Designing a nanobody against a mycobacterial NTF2 family protein

How does a binder cover a surface where greasy and aromatic side chains lie among polar ones, without burying a polar group that has no partner? That is the problem posed by our site, which spans helices, strands and loops of a nuclear transport factor 2 family protein from Mycobacteroides abscessus. Every structure and every effect on binding here is computed, not measured.

Target: MAALVPPLLASCAPRLSPEEEVRRDFDKRVEAYNAGDLARYNSFLCPSFISAINNSGLNTEPEKNLKDGLAAKGKLVVAGFDQVNISGDTATANVLLEYEKISTDVSYHPVMMTFKRANGTWKQCQI

Starting nanobody: QVQLQESGGGLVQAGGSLRVSCAASGRISSSHVMAWFRQAPGKEREFLAAMSWDGTTHYGDSVRGRFTISRDYAKNSVDLQLDGLRPEDTAVYYCAAISRLDKGFPGFFRIYWGQGTQVTVSS

Residues are numbered sequentially along each chain, not by an antibody scheme. Each mutant is made from, and compared with, the best design so far.

1. Problem: True or false: changing the binder's CDR3 lysine 103 to arginine weakens predicted binding. Solution: True. The lysine has no steady partner, while arginine reaches Val106 in a target loop. The added contact does not explain the loss, and we keep the starting design.

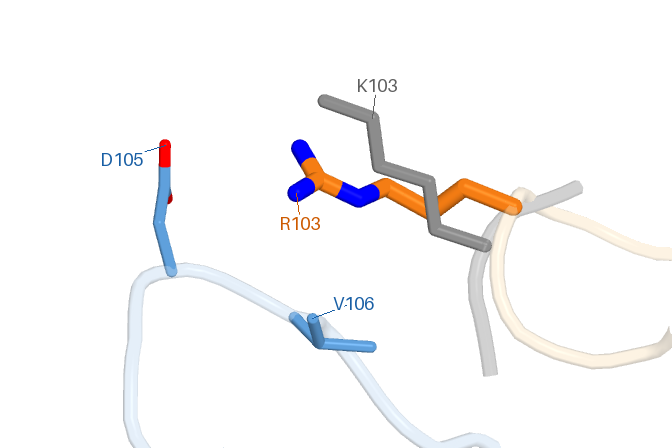
Lysine 103 to arginine near the target's Asp105 and Val106, with the old side chain gray, the new one orange and target residues blue. The close-ups each come from a single predicted structure, whose polar contacts are dashed; a bond that most other predictions lack is treated as absent in the text.

2. Problem: Is proline 106 to aspartate, in CDR3, deleterious to predicted binding? Solution: No, it is neutral. Proline grazes the target's Tyr33 and Tyr99, whereas aspartate rests against its Asn65. One modest contact seems to substitute for another, and proline stays.

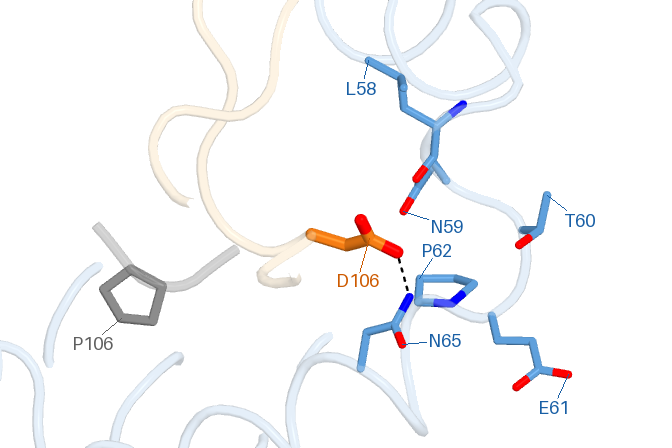
Proline 106 to aspartate near the target's Pro62 and Asn65, with the old binder laid onto the new pose.

3. Problem: Would phenylalanine 109 to isoleucine, in CDR3, be a predicted gain or loss for binding? Solution: A large loss. The ring lies against the target's Ile53, Leu58 and Asn59, and with isoleucine the model cannot place the binder reliably. Both side chains are greasy, so the ring's size and flatness probably matter.

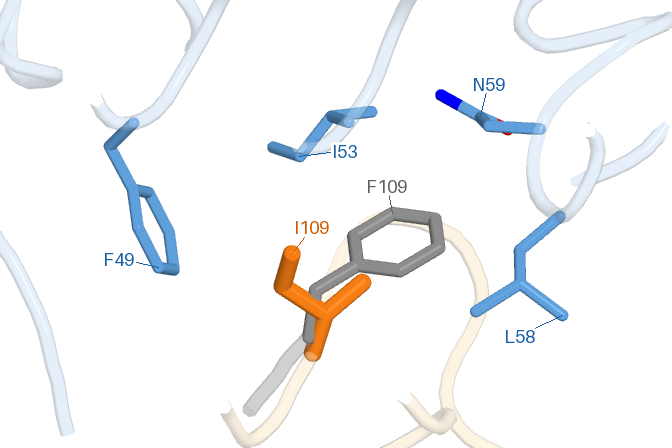
Phenylalanine 109 to isoleucine beside the target's Phe49, Ile53, Leu58 and Asn59.

4. Problem: Do three CDR3 replacements together, serine 99 to lysine, phenylalanine 105 to leucine and phenylalanine 109 to tyrosine, give a better predicted binder? Solution: No, a poorer one. Lysine loses the serine's light touch on the target's Leu58. Leucine trades faint contact with the target's Tyr99 for packing on Tyr33 and Leu76. Tyrosine keeps the target's Ile53 and Leu58 and exchanges Asn59 for Phe49. We cannot single out a culprit.

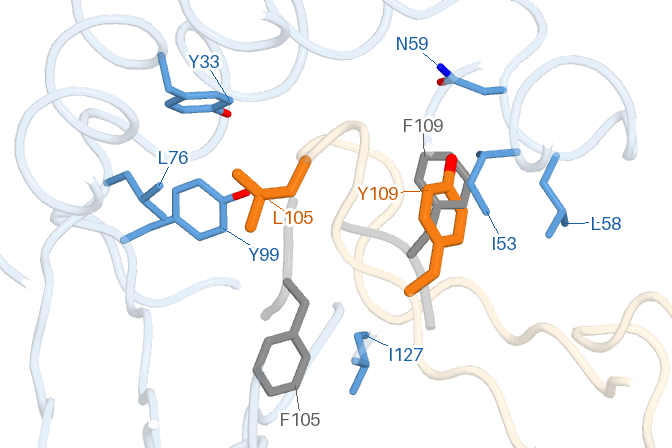
Phenylalanine 109 to tyrosine and phenylalanine 105 to leucine among the target's Tyr33, Ile53, Leu58 and Leu76.

5. Problem: True or false: arginine 100 to aspartate, in CDR3, weakens predicted binding. Solution: True, and greatly. Arginine only brushes the target's Leu58 and Asn59, yet the mutant has no trustworthy pose. Such light contacts explain little, though reversing the charge may disturb the binder's loop.

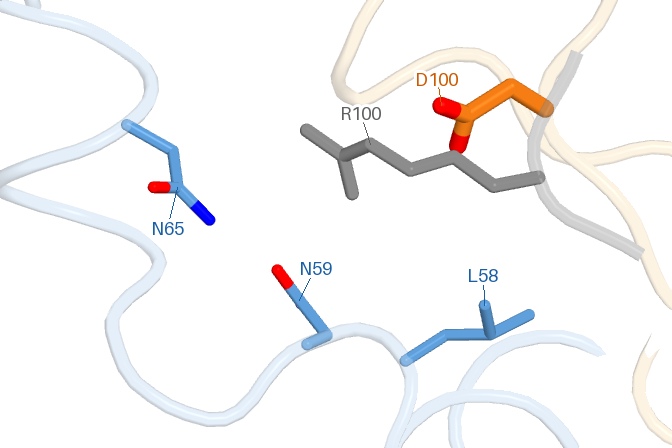
Arginine 100 to aspartate near the target's Leu58, Asn59 and Asn65.

6. Problem: Is phenylalanine 109 to valine deleterious to predicted binding? Solution: Yes, severely. As with isoleucine, the placement of the binder becomes uncertain. A short, branched side chain presumably cannot span the target's Ile53, Leu58 and Asn59 as a ring does.

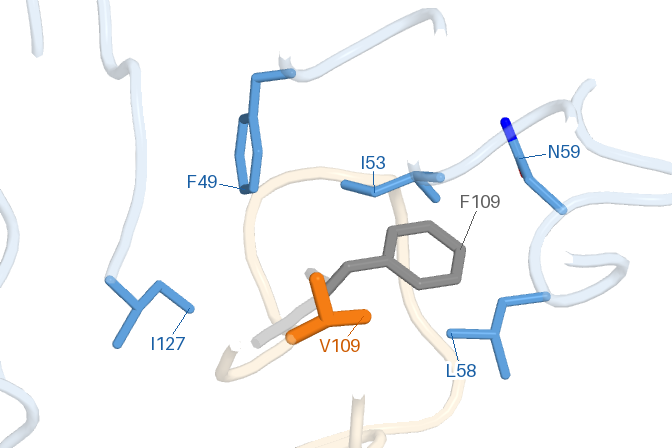
Phenylalanine 109 to valine beside the target's Phe49, Ile53, Leu58 and Asn59.

7. Problem: Would leucine 101 to serine, in CDR3, be a predicted gain or loss? Solution: A large gain. Leucine has no lasting target contact, and serine just reaches the target's Tyr99. The pose also shifts: the binder's Pro106 settles on the target's Leu97, Glu98 and Tyr108, while the binder's Phe108 leaves Leu97. Shedding an idle greasy side chain may let the loop seat better. This mutant becomes the best design so far.

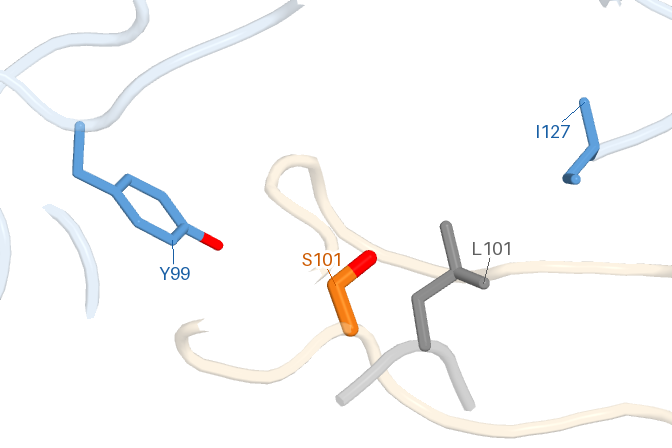
Leucine 101 to serine near the target's Tyr99 and Ile127.

8. Problem: Does glycine 104 to proline, in CDR3, make a better predicted binder? Solution: No, a poorer one. Glycine skims the target's Val106 through His109, and proline makes similarly faint contacts, now including Leu76, Leu97 and Val111. Although neighbors find some new packing, the binder's Gly107 loses its backbone hydrogen bond to the target's Tyr99, and the binder's Phe108 leaves Pro62 and Asn65. Proline's rigidity probably reshapes the turn.

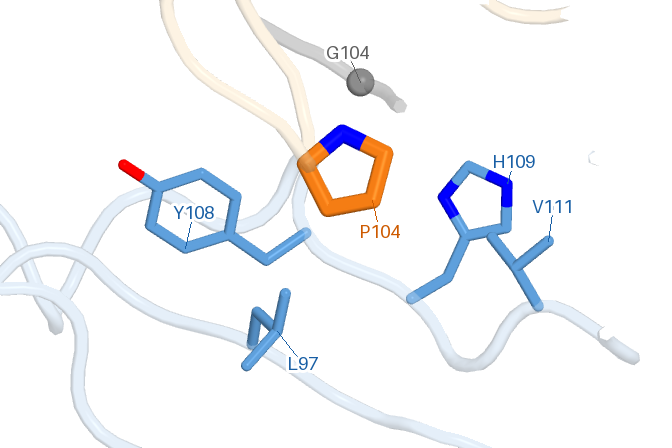
Glycine 104 to proline near the target's Leu97, Tyr108, His109 and Val111, with the old binder laid onto the new pose.

9. Problem: True or false: isoleucine 111 to tyrosine, in CDR3, weakens predicted binding. Solution: True, by a wide margin. Isoleucine nestles against Phe49, Ala52 and Ile53 on a target helix, and its backbone hydrogen bonds to that of the target's Ile127. With tyrosine no dependable complex emerges, perhaps because the ring is too bulky for this niche.

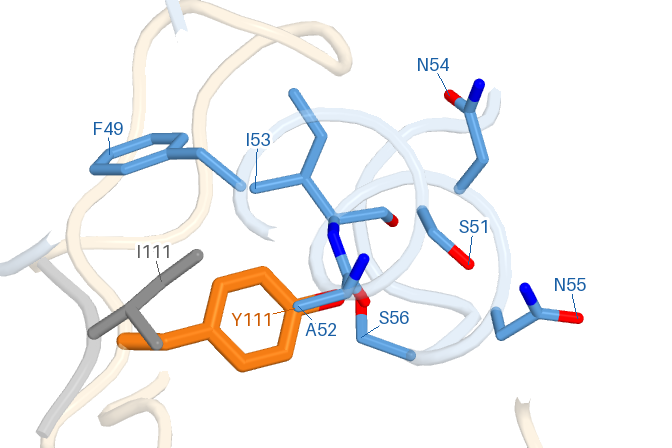
Isoleucine 111 to tyrosine beside the target's Phe49, Ala52 and Ile53, with the mutant laid onto the earlier design's pose.

10. Problem: Is arginine 110 to histidine, in CDR3, deleterious to predicted binding? Solution: No, it is advantageous. Arginine hardly meets the target's Ile127, but histidine lies against it, and a compact ring plausibly suits that greasy partner better. The binder's Ser101 also gains a hydrogen bond to the target's Tyr99, while its Arg100 and Phe108 pack against the target's Leu58 and Tyr33, respectively. We carry histidine forward alongside Ser101.

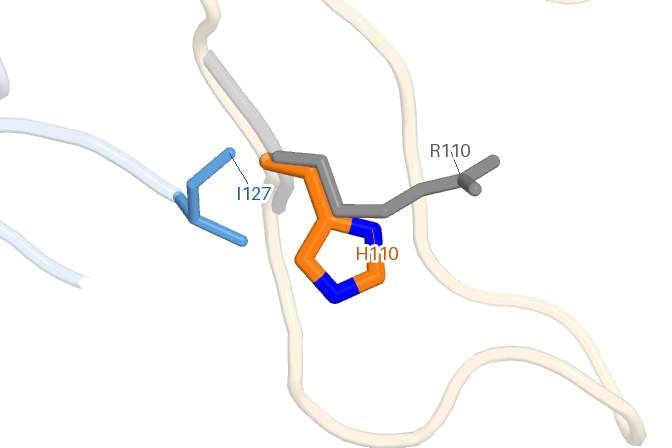
Arginine 110 to histidine beside the target's Ile127.

11. Problem: Would phenylalanine 109 to tyrosine, on its own, be a predicted gain or loss? Solution: A large loss. Tyrosine keeps the target's Ile53, Leu58 and Asn59, gives up Phe49, and hydrogen bonds to Asn59 and the backbone of Leu58. The binder's Phe108 reaches the target's Leu38, but its Arg100 slips off Leu58. These contacts offer no clear cause, and new hydrogen bonds evidently do not guarantee a gain.

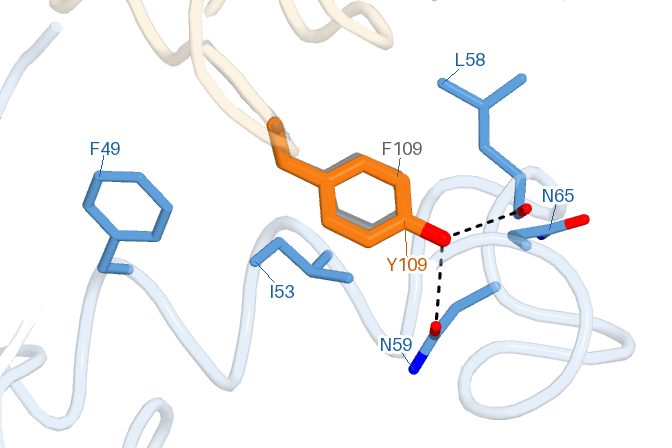
Phenylalanine 109 to tyrosine among the target's Phe49, Ile53, Leu58 and Asn59.

12. Problem: Does serine 52 to asparagine, in CDR2, make a better predicted binder? Solution: No, a much poorer one. Serine has no regular partner, and asparagine grazes the target's Ser56. The binder's His58 gains a hydrogen bond to the backbone of the target's Asn55. However, the bond from the binder's Ser101 to Tyr99 breaks, and its Phe108 trades the target's Pro62 and Asn65 for Leu76. The larger side chain may nudge CDR3 out of place.

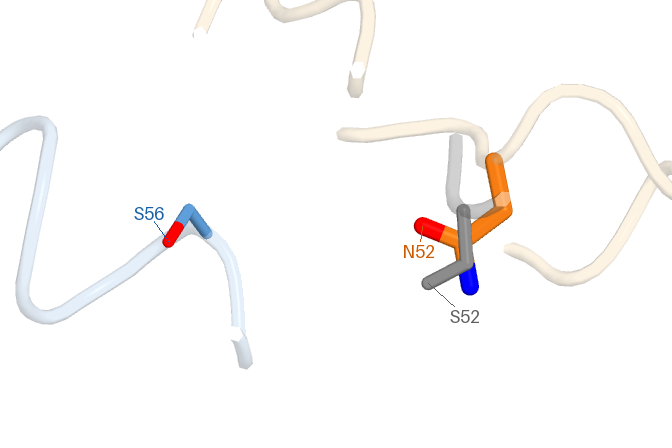
Serine 52 to asparagine near the target's Ser56.

13. Problem: True or false: serine 99 to valine, in CDR3, weakens predicted binding. Solution: True, sharply. Serine makes only glancing contact with the target's Leu58, yet valine leaves the pose unresolved. Lysine here was also part of a poorer mutant, so the loop may need a small residue at this position.

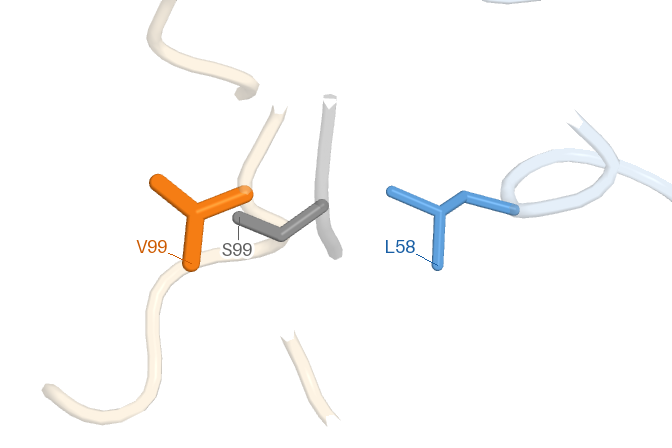
Serine 99 to valine near the target's Leu58.

14. Problem: Is lysine 103 to arginine deleterious to predicted binding now that the binder has Ser101 and His110? Solution: Yes, strongly. Lysine now rests on the target's Ile102, whereas arginine moves to Val106 and the pose shifts. The binder's Phe105 leaves the target's Val111 for Leu97, Tyr99 and Tyr108. The binder's Arg100 loses Leu58, and its Ser101 loses the bond to Tyr99. This rearrangement may be the real cost.

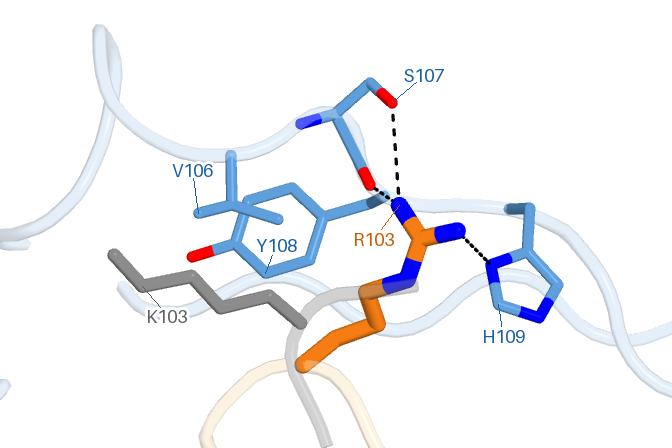
Lysine 103 to arginine near the target's Val106 through His109, with the old binder laid onto the new pose.

15. Problem: Would isoleucine 98 to threonine, phenylalanine 105 to valine and tyrosine 112 to phenylalanine, all in CDR3, together be a predicted gain or loss? Solution: A large loss. Beforehand, isoleucine covers the target's Ala52 and Ser56, phenylalanine its Val111 and Ile127, and tyrosine its Ile127. Afterward, the model finds no convincing arrangement. Reduced greasy surface is a plausible cause, but we cannot apportion blame.

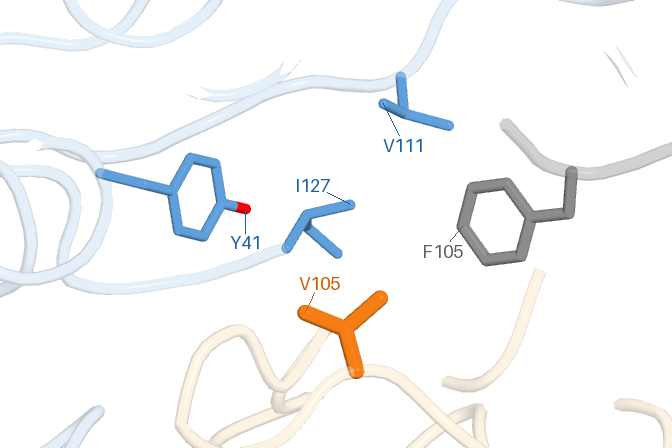
Phenylalanine 105 to valine near the target's Tyr41, Val111 and Ile127, with the mutant laid onto the earlier design's pose.

16. Problem: Does histidine 58 to lysine in CDR2, combined with lysine 103 to arginine and phenylalanine 109 to tyrosine, give a better predicted binder? Solution: Yes, it does. Where histidine only brushes the target's Asn55, Lys58 packs against it and forms a hydrogen bond. Arg103 retains the target's Ile102, adds Val106 and makes a salt bridge with Asp105. Tyr109 again gives up the target's Phe49 and hydrogen bonds to Leu58 and Asn59, while the binder's Phe108 loses Pro62. Arg103 and Tyr109 each fare badly alone, and Lys58 is never tried alone, so the credit belongs to the combination. We keep all three.

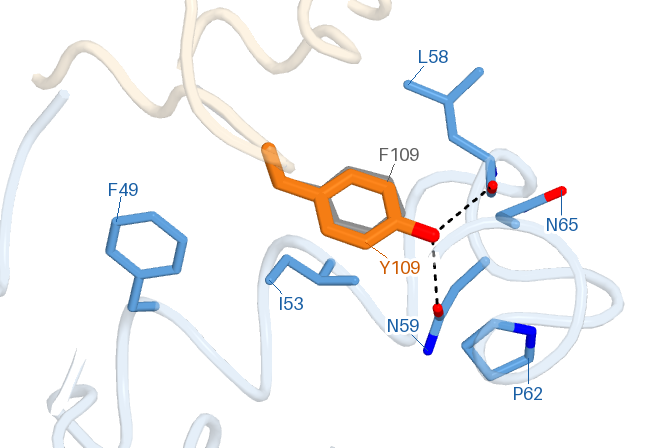
Phenylalanine 109 to tyrosine among the target's Phe49, Ile53, Leu58 and Asn59.

That mutant is the best design overall. It carries Lys58, Ser101, Arg103, Tyr109 and His110, has a confidently modelled interface, and is predicted to bind far better than the starting nanobody.

Final nanobody: QVQLQESGGGLVQAGGSLRVSCAASGRISSSHVMAWFRQAPGKEREFLAAMSWDGTTKYGDSVRGRFTISRDYAKNSVDLQLDGLRPEDTAVYYCAAISRSDRGFPGFYHIYWGQGTQVTVSS

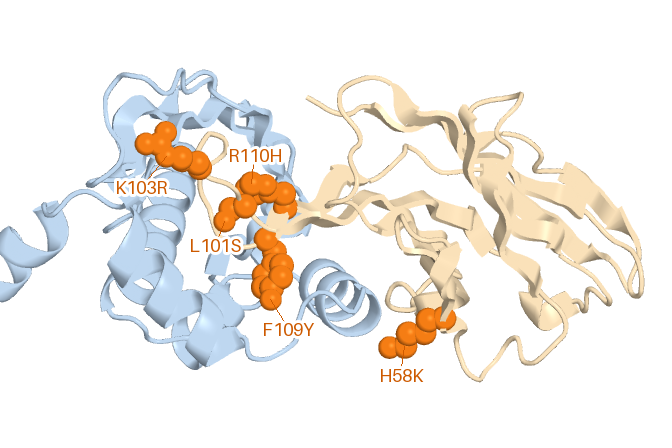
The whole final complex, with the target pale blue, the binder pale orange and the side chains that differ from the start as orange spheres.

So what does this target want? The predictions favor a CDR3 that covers its greasy patches: an aromatic ring at binder position 109 against the target's Ile53 and Leu58, Ile111 against Phe49 and Ala52, and His110 against Ile127. The binder's Ile98, Phe105, Phe108 and Tyr112 extend this packing, and its framework residues Phe37, Phe47 and Trp113 support it.

On the polar side, they favor serine at binder position 101, which joins the Gly107 backbone in hydrogen bonding to the target's Tyr99. The binder's Lys58, Arg103 and Tyr109 are favored as a set, reaching the target's Asn55, Asp105 and Asn59, respectively.

The predictions argue against isoleucine or valine at binder position 109, tyrosine at 111, aspartate at 100, proline at 104, enlarging Ser52 or Ser99, and introducing Arg103 or Tyr109 alone.